A phenylalanine on a helix near the start of the target chain lies in the middle of this binding site, with nonpolar side chains beside it and charged ones around the rim. The target is a LexA repressor DNA-binding domain-containing protein from Acinetobacter, and the binder is a helical miniprotein of 68 residues.

Target sequence: MKQHSTVEQFEKMALVLKNSIEKRGKTSISDIQEWIGCNYSKSKRFAFQLREAGYLQSDNARPMGLKPTDKAKQLFWVAI

Starting binder: MIEKLKELKRELEEKEPETPEEVQDIFDGIFNLDESFIDFLLQSPEGREVFDMILLYAVRIYIIKLAQ

Predicted structure:
């Protein structure tokens, strides 16, 4: 029902990246759902947008595994 | 559309927003934002640059909040 504001969407993306960097191992769409409180479809959309932007990379596993890229790690380095 | 992206970048640099609400006010002043805005940004190199900058601001806000 409610549209997420653009700022809220980016806040959720930042949370996804932070948790994926801190997580030891791959991130699943289910992990993202737990972190940002969104349904599967919306969580997958965030993951794919981040992948398209170069912040996440995916593998060929089932379920799909996601890992942060160097770009994502550099983002957190620069933010400090 | 490129001109609006440049305006957004300039306003973010000049106003130096410190809260998510301030960032949203700047966005709303320039764009009719909705869920498709992010997909629009990712369609061009100029939009990609804006995406990266907004995400950087979001990360900074989160790091500051978590450190407290």
């Amino acid at each position: 029902m409610k549209q997420h504001s653009t700022v809220e969407q980016f806040e959720k993306m930042a949370l996804v990246l932070k948790n994926s960097i801190e997580k030891r191992g791959k991130t699943s769409i289910s992990d993202i759902q737990e972190w940002i409180g969104c349904n599967y479809s919306k969580s997958k959309r965030f993951a794919f947008q981040l992948r398209e932007a170069g912040y996440l990379q995916s593998d060929n596993a089932r379920p799909m595994g996601l890992k942060p890229t160097d770009k994502a790690k550099q983002l957190f380095w620069v933010a400090i | 559309m490129i001109e609006k992206l440049k305006e957004l970048k300039r306003e973010l640099e000049e106003k130096e927003p410190e809260t998510p609400e301030e960032v949203q006010d700047i966005f709303d002043g320039i764009f009719n934002l909705d869920e498709s805005f992010i997909d629009f940004l990712l369609q061009s190199p100029e939009g990609r640059e804006v995406f990266d900058m907004i995400l950087l601001y979001a990360v900074r806000i989160y790091i500051i909040k978590l450190a407290q």

All structures and binding outcomes here are computational estimates, and none has been measured. Each candidate is made from the best design so far, the incumbent, and compared with it. Changes are always to the binder.

What happens with L42V, in the binder's third helix?

Predicted affinity is about the same, and the starting design remains the incumbent. Leucine rests against the target's Q49, E52 and A53, whereas the shorter valine reaches only E52. Binder F51 gains a contact with target L50, which may offset the loss.

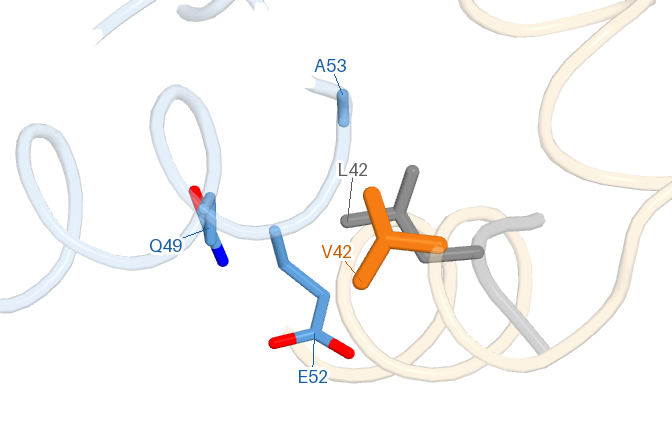
L42V beside target Q49, E52 and A53, with the old side chain gray, the new one orange and target residues blue. Throughout, dashed lines are the polar contacts of just the one model drawn; the text counts only contacts that most of the models share.

How do E35D, in a loop, and Y62M, in the fourth helix, fare together?

This candidate outperforms the incumbent in silico and replaces it. Aspartate keeps a backbone hydrogen bond to target R45 but gives up glutamate's salt bridges with K42 and R45. Where tyrosine lies against target E11, the flexible methionine settles among A14, L15, K18 and F76. Binder R48 also gains a hydrogen bond to the backbone of target E52. Filling that largely nonpolar patch is a plausible benefit, though neither change is tested alone.

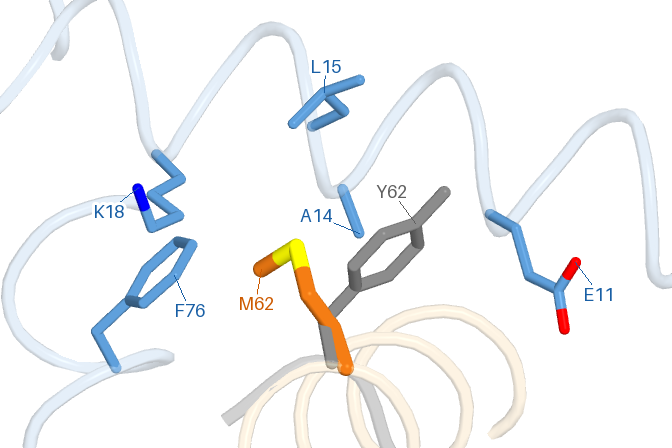
Y62M with target E11, A14, L15, K18 and F76.

What about S36Q in the loop, with R60L in the fourth helix?

The pair is expected to make little difference and is not kept. Serine and glutamine both only graze target R45, while arginine and leucine both touch target A79. Binder L56 and V59 lose their own contacts with A79, at no apparent cost.

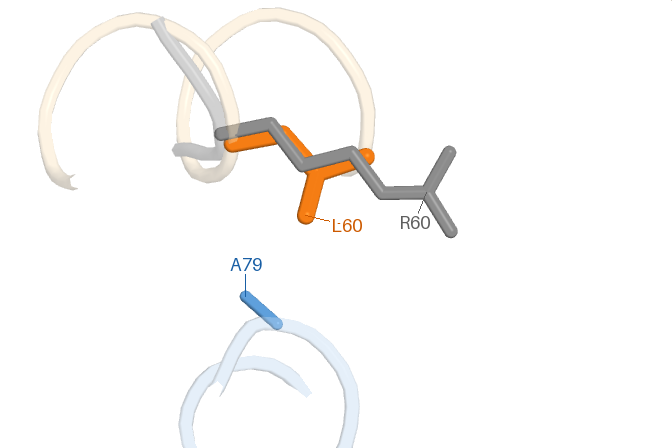
R60L next to target A79.

Does the loop change L33P alter the prediction?

The candidate performs on a par with the incumbent in silico, so leucine stays. Proline restricts the backbone and makes only glancing contact with target T6, which leucine lies against. That leucine contact seems to be dispensable.

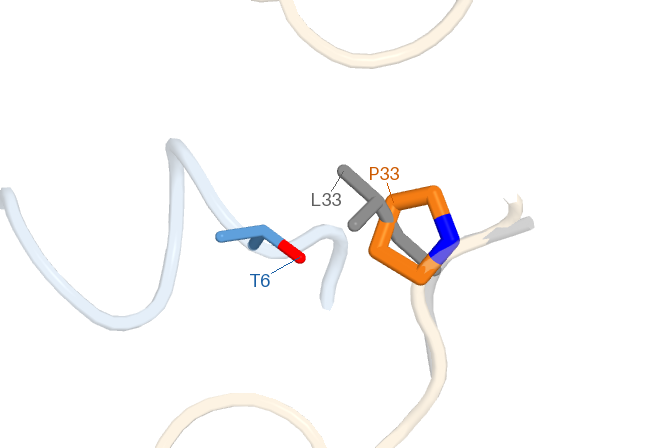
L33P next to target T6.

What follows from I38A in the third helix and L55K in the fourth?

Predicted affinity is far lower, and both changes are dropped. In the incumbent, I38 meets the target's Q9, F10, M13 and Q49, and L55 meets its F10, M13, A14, Y55 and L75. The candidate cannot be placed on the target with confidence, so its contacts are unknown. Alanine probably leaves a cavity and lysine probably brings a charge into nonpolar surroundings, but their effects cannot be separated.

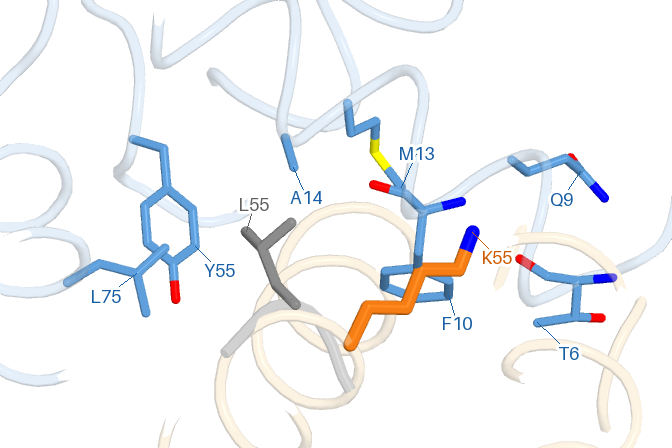
L55K, laid onto the incumbent's pose, with target T6, Q9, F10, M13, A14, Y55 and L75.

How does L66E, near the binder's end, compare?

It leaves predicted affinity essentially level, and the incumbent stands. Glutamate keeps leucine's contact with target K18 and adds a salt bridge to it, while binder Q24 gains a hydrogen bond to target S5. Such polar contacts may do little more than replace interactions with water.

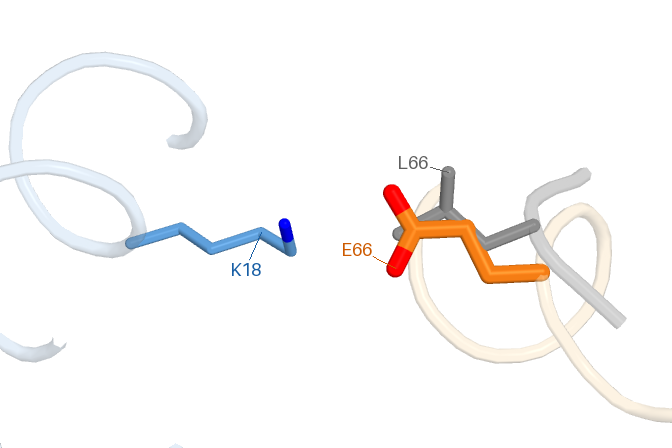
L66E beside target K18.

What does L56W do in the fourth helix?

It is expected neither to help nor to hurt, and is set aside. Leucine touches target L75 and A79, but the bulkier tryptophan touches only L75. Contacts of binder V23 with target V7 and of binder R60 with A79 also lapse, suggesting some tolerance at the edges of the site.

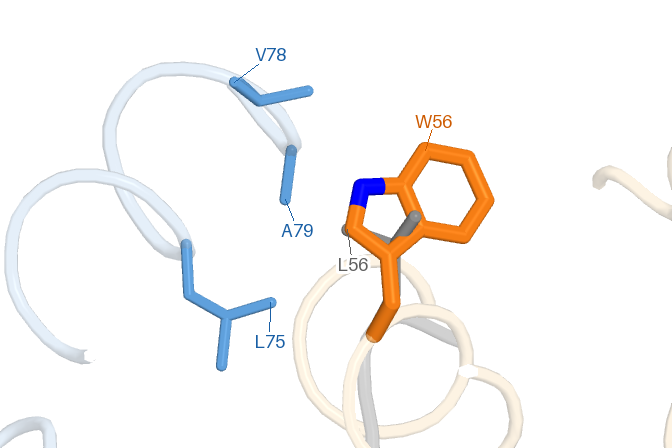
L56W with target L75, V78 and A79.

And F27I, in the second helix?

This change is expected to enhance affinity greatly, and the candidate becomes the incumbent. Phenylalanine covers target T6 and V7, while isoleucine contacts T6 alone. Binder Q24, however, now forms hydrogen bonds to the backbone of both target residues. The smaller side chain may let its helix settle where Q24 can make them, so the benefit could arise through a neighbor.

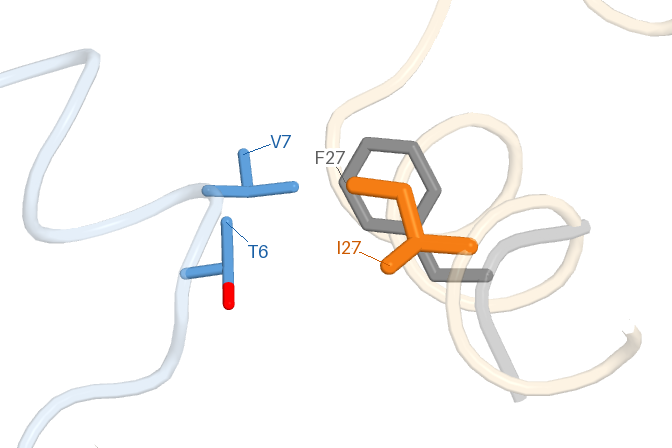
F27I beside target T6 and V7.

What comes of M62Q, in the fourth helix?

Predicted affinity hardly moves, and methionine is retained. Glutamine, similar in length but polar at the tip, still lies along target A14, L15 and K18 and loses only F76. Reaching F76 from this position therefore appears unnecessary.

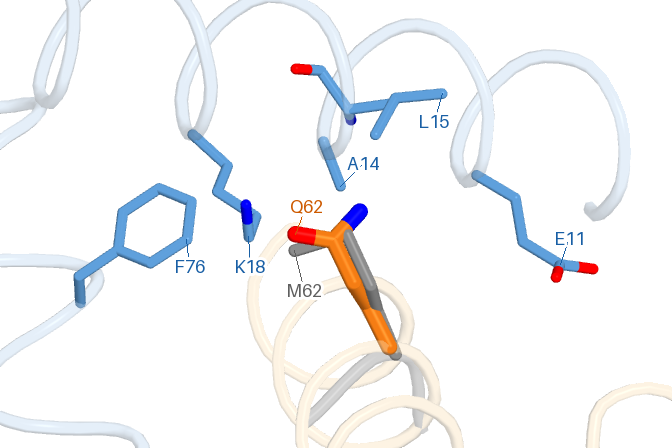
M62Q with target E11, A14, L15, K18 and F76.

How does the binder respond to I38H combined with R60L?

It underperforms by a wide margin in silico, and neither change is kept. Histidine remains against target Q9, F10 and M13 and hydrogen-bonds to Q9, but loses isoleucine's contact with Q49. Position 60 touches target A79 as before. Elsewhere, binder I27 leaves target T6, binder L41 leaves F10, and binder R48 moves against target A53, near the like charge of K71. Since R60L appears in an earlier neutral pair, the likelier cause is a polar ring fitting poorly beside F10 and M13.

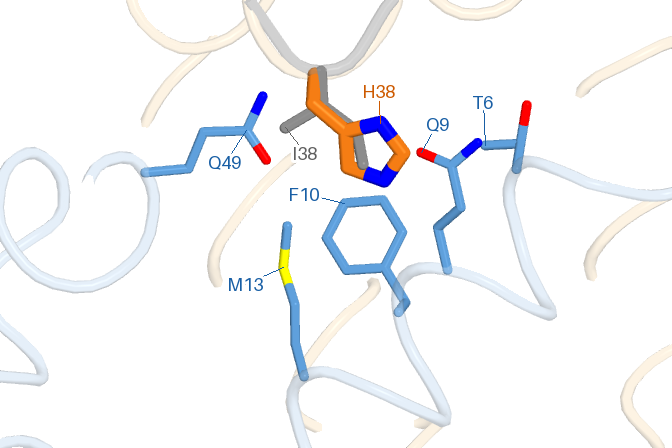
I38H among target T6, Q9, F10, M13 and Q49.

What is the effect of L56Y, another aromatic change in the fourth helix?

The candidate roughly matches the incumbent in silico and does not displace it. Tyrosine touches target L75, V78 and A79, just as leucine now does. As with tryptophan, the ring seems to be accommodated without adding anything.

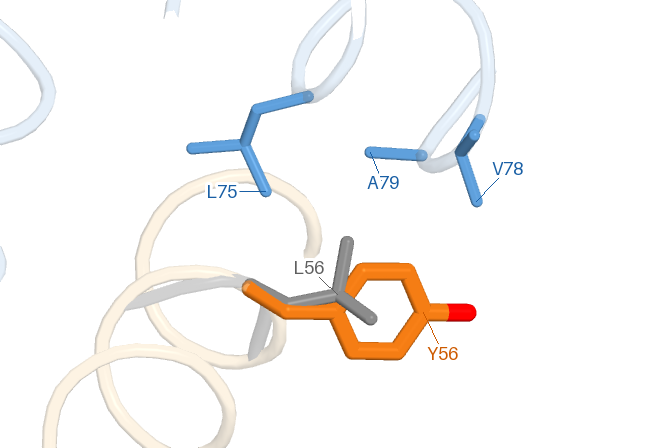
L56Y with target L75, V78 and A79.

What does L33P do now that the incumbent carries F27I?

Predicted affinity is higher, and proline is carried forward. Here leucine has no steady contact with the target, and proline merely brushes target T6, so contacts do not explain the gain. A stiffer loop may suit the arrangement around I27. The same change is neutral alongside F27, which shows how an outcome can depend on the rest of the design.

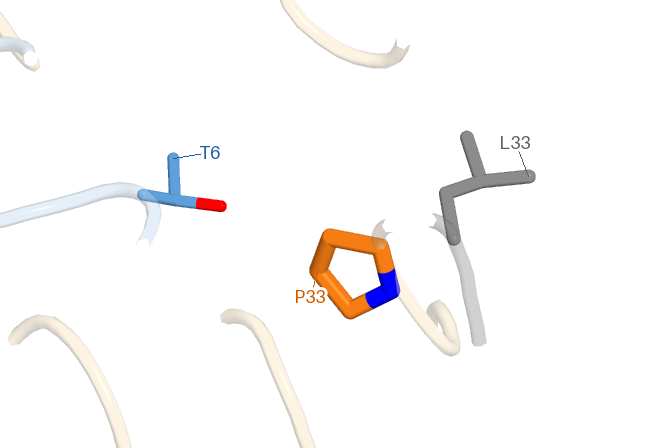
L33P in the binder carrying I27, next to target T6.

Where does R48K, in the fourth helix, leave the design?

No real shift in affinity is expected, so arginine stays. Lysine forms a salt bridge with target E52, which arginine only skims, but binder L41 loses contact with target F10. The two effects may cancel, or both may be small.

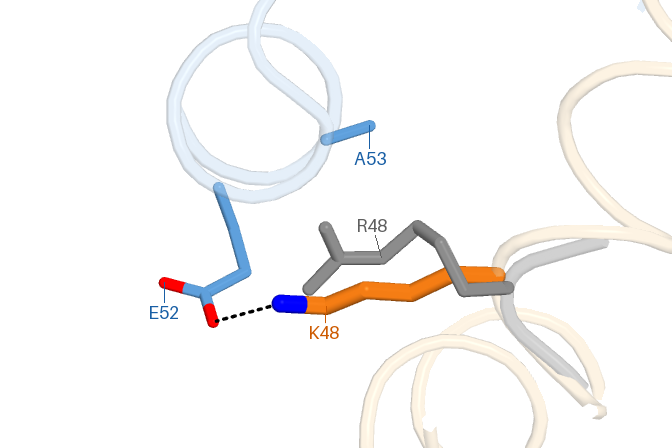
R48K beside target E52 and A53.

What happens when K65A shortens a side chain late in the fourth helix?

Predicted affinity holds about steady, and the incumbent is unchanged. Lysine's salt bridge with target E11 disappears, and alanine makes no lasting contact in its place. This charge pair apparently contributes little by itself.

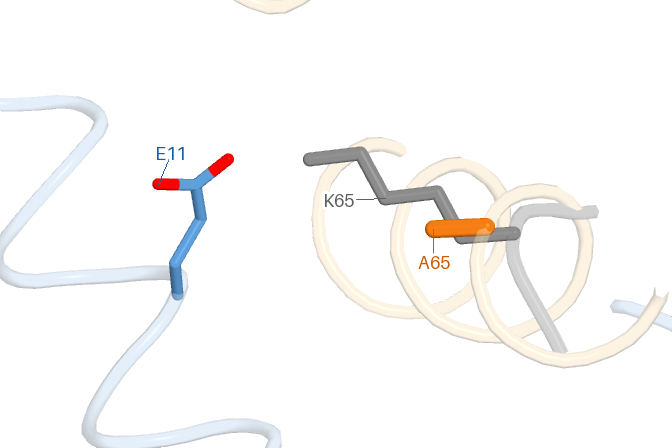
K65A next to target E11.

How does L42K fare in the third helix?

It is expected to reduce affinity and is not adopted. Lysine keeps leucine's contacts with target Q49 and E52 and forms a salt bridge with E52, but no longer reaches A53. Binder I38 also loses Q49. Valine gives up A53 without penalty, so the cost more likely comes from placing a charge beside the nonpolar center or from disturbing I38.

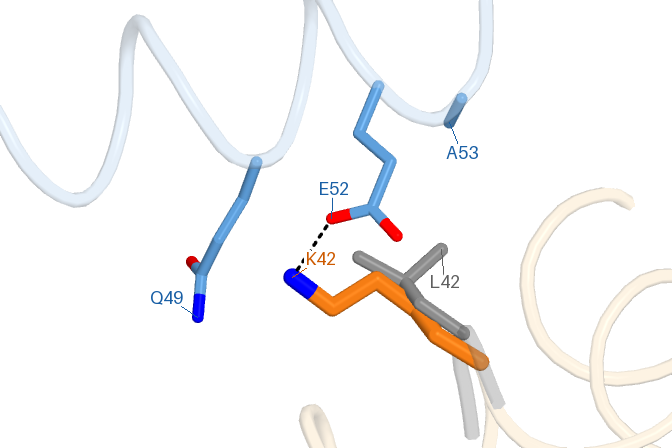
L42K with target Q49, E52 and A53.

What about A58G and M62R, a turn apart on the fourth helix?

Together they are expected to hurt considerably, and the incumbent stays. Alanine sits against target F10 and E11, whereas glycine scarcely reaches E11 and A14. Arginine abandons methionine's patch of target A14, L15, K18 and F76 for a faint contact with E11. Binder L56, K65 and L66 also lose their respective target partners V78, E11 and K18. Glycine may destabilize the helix and arginine may be repelled by K18; either could loosen this stretch.

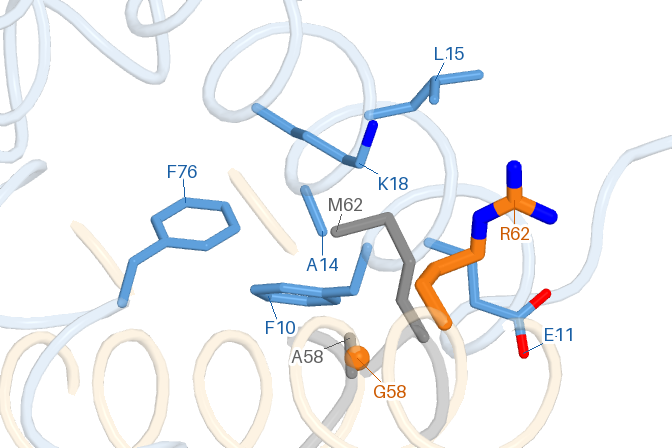
A58G and M62R with target F10, E11, A14, L15, K18 and F76.

What results from F37L and D39W, both in the third helix?

Predicted affinity is much lower, so the pair is discarded. Leucine retains little of phenylalanine's contact with target T6. Tryptophan spreads over target R45, F48, Q49 and E52, but loses aspartate's salt bridge with R45 and hydrogen bond to Q49. The backbone hydrogen bond from binder D35 to R45 goes too. Added bulk seems a poor substitute for this polar network, though F37L may share the blame.

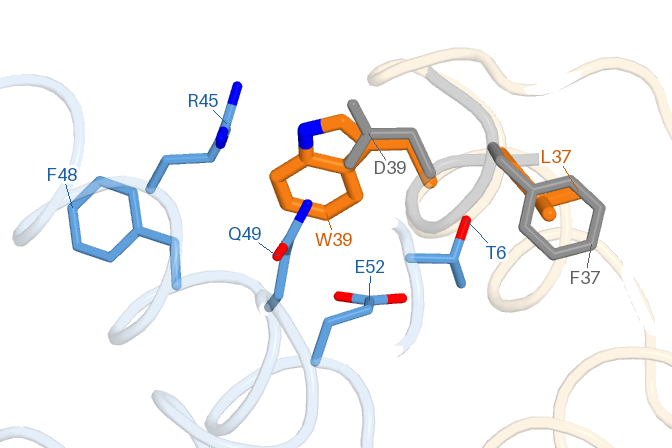
F37L and D39W with target T6, R45, F48, Q49 and E52.

Does S36E, in the loop, make a difference?

The candidate and the incumbent perform alike in silico, and serine remains. Glutamate makes a salt bridge with target R45, which serine hardly touches. R45 already pairs with binder D39, so another acid may have little to offer.

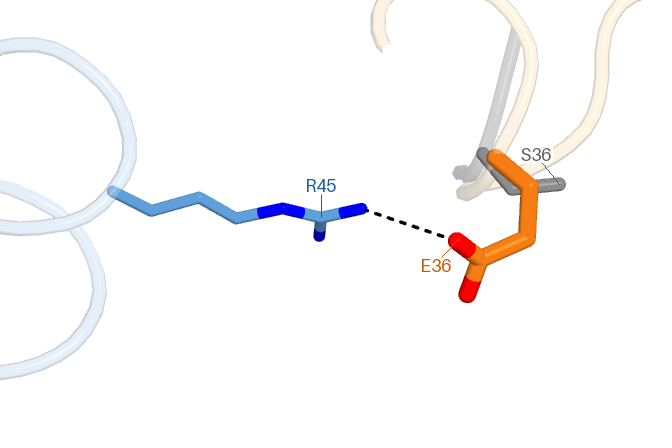
S36E beside target R45.

Which design comes out best overall?

It is the one carrying F27I, L33P, E35D and Y62M. Its predicted affinity is far higher than that of the starting binder, and its interface is modelled with confidence.

Final binder: MIEKLKELKRELEEKEPETPEEVQDIIDGIFNPDDSFIDFLLQSPEGREVFDMILLYAVRIMIIKLAQ

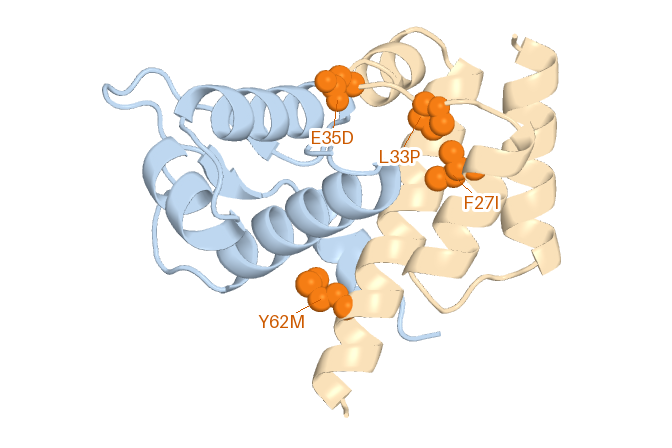
The whole final complex, with the target pale blue, the binder pale orange and the side chains of F27I, L33P, E35D and Y62M as orange spheres.

So what does this target want from a binder?

The predictions favor a nonpolar face over the target's F10, M13 and A14, supplied by binder I38, L41, F51, I54, L55, A58 and V59. Beside it, they favor an aliphatic residue at binder position 42 and a flexible, uncharged one at 62, where methionine and glutamine fare alike. Near target T6 and V7 they prefer isoleucine to phenylalanine at binder position 27, with Q24 bonding to the target backbone, and in that setting proline at 33. The best design also keeps two acidic anchors, D39 against target R45 and Q49, and D52 against target Y55 and K71.

The predictions argue against lysine at binder position 42 and, on the evidence of paired changes, against alanine or histidine at 38, lysine at 55, glycine at 58 with arginine at 62, and leucine at 37 with tryptophan at 39. Extra salt bridges at the rim and larger rings at 56 are tolerated, but are not expected to enhance affinity.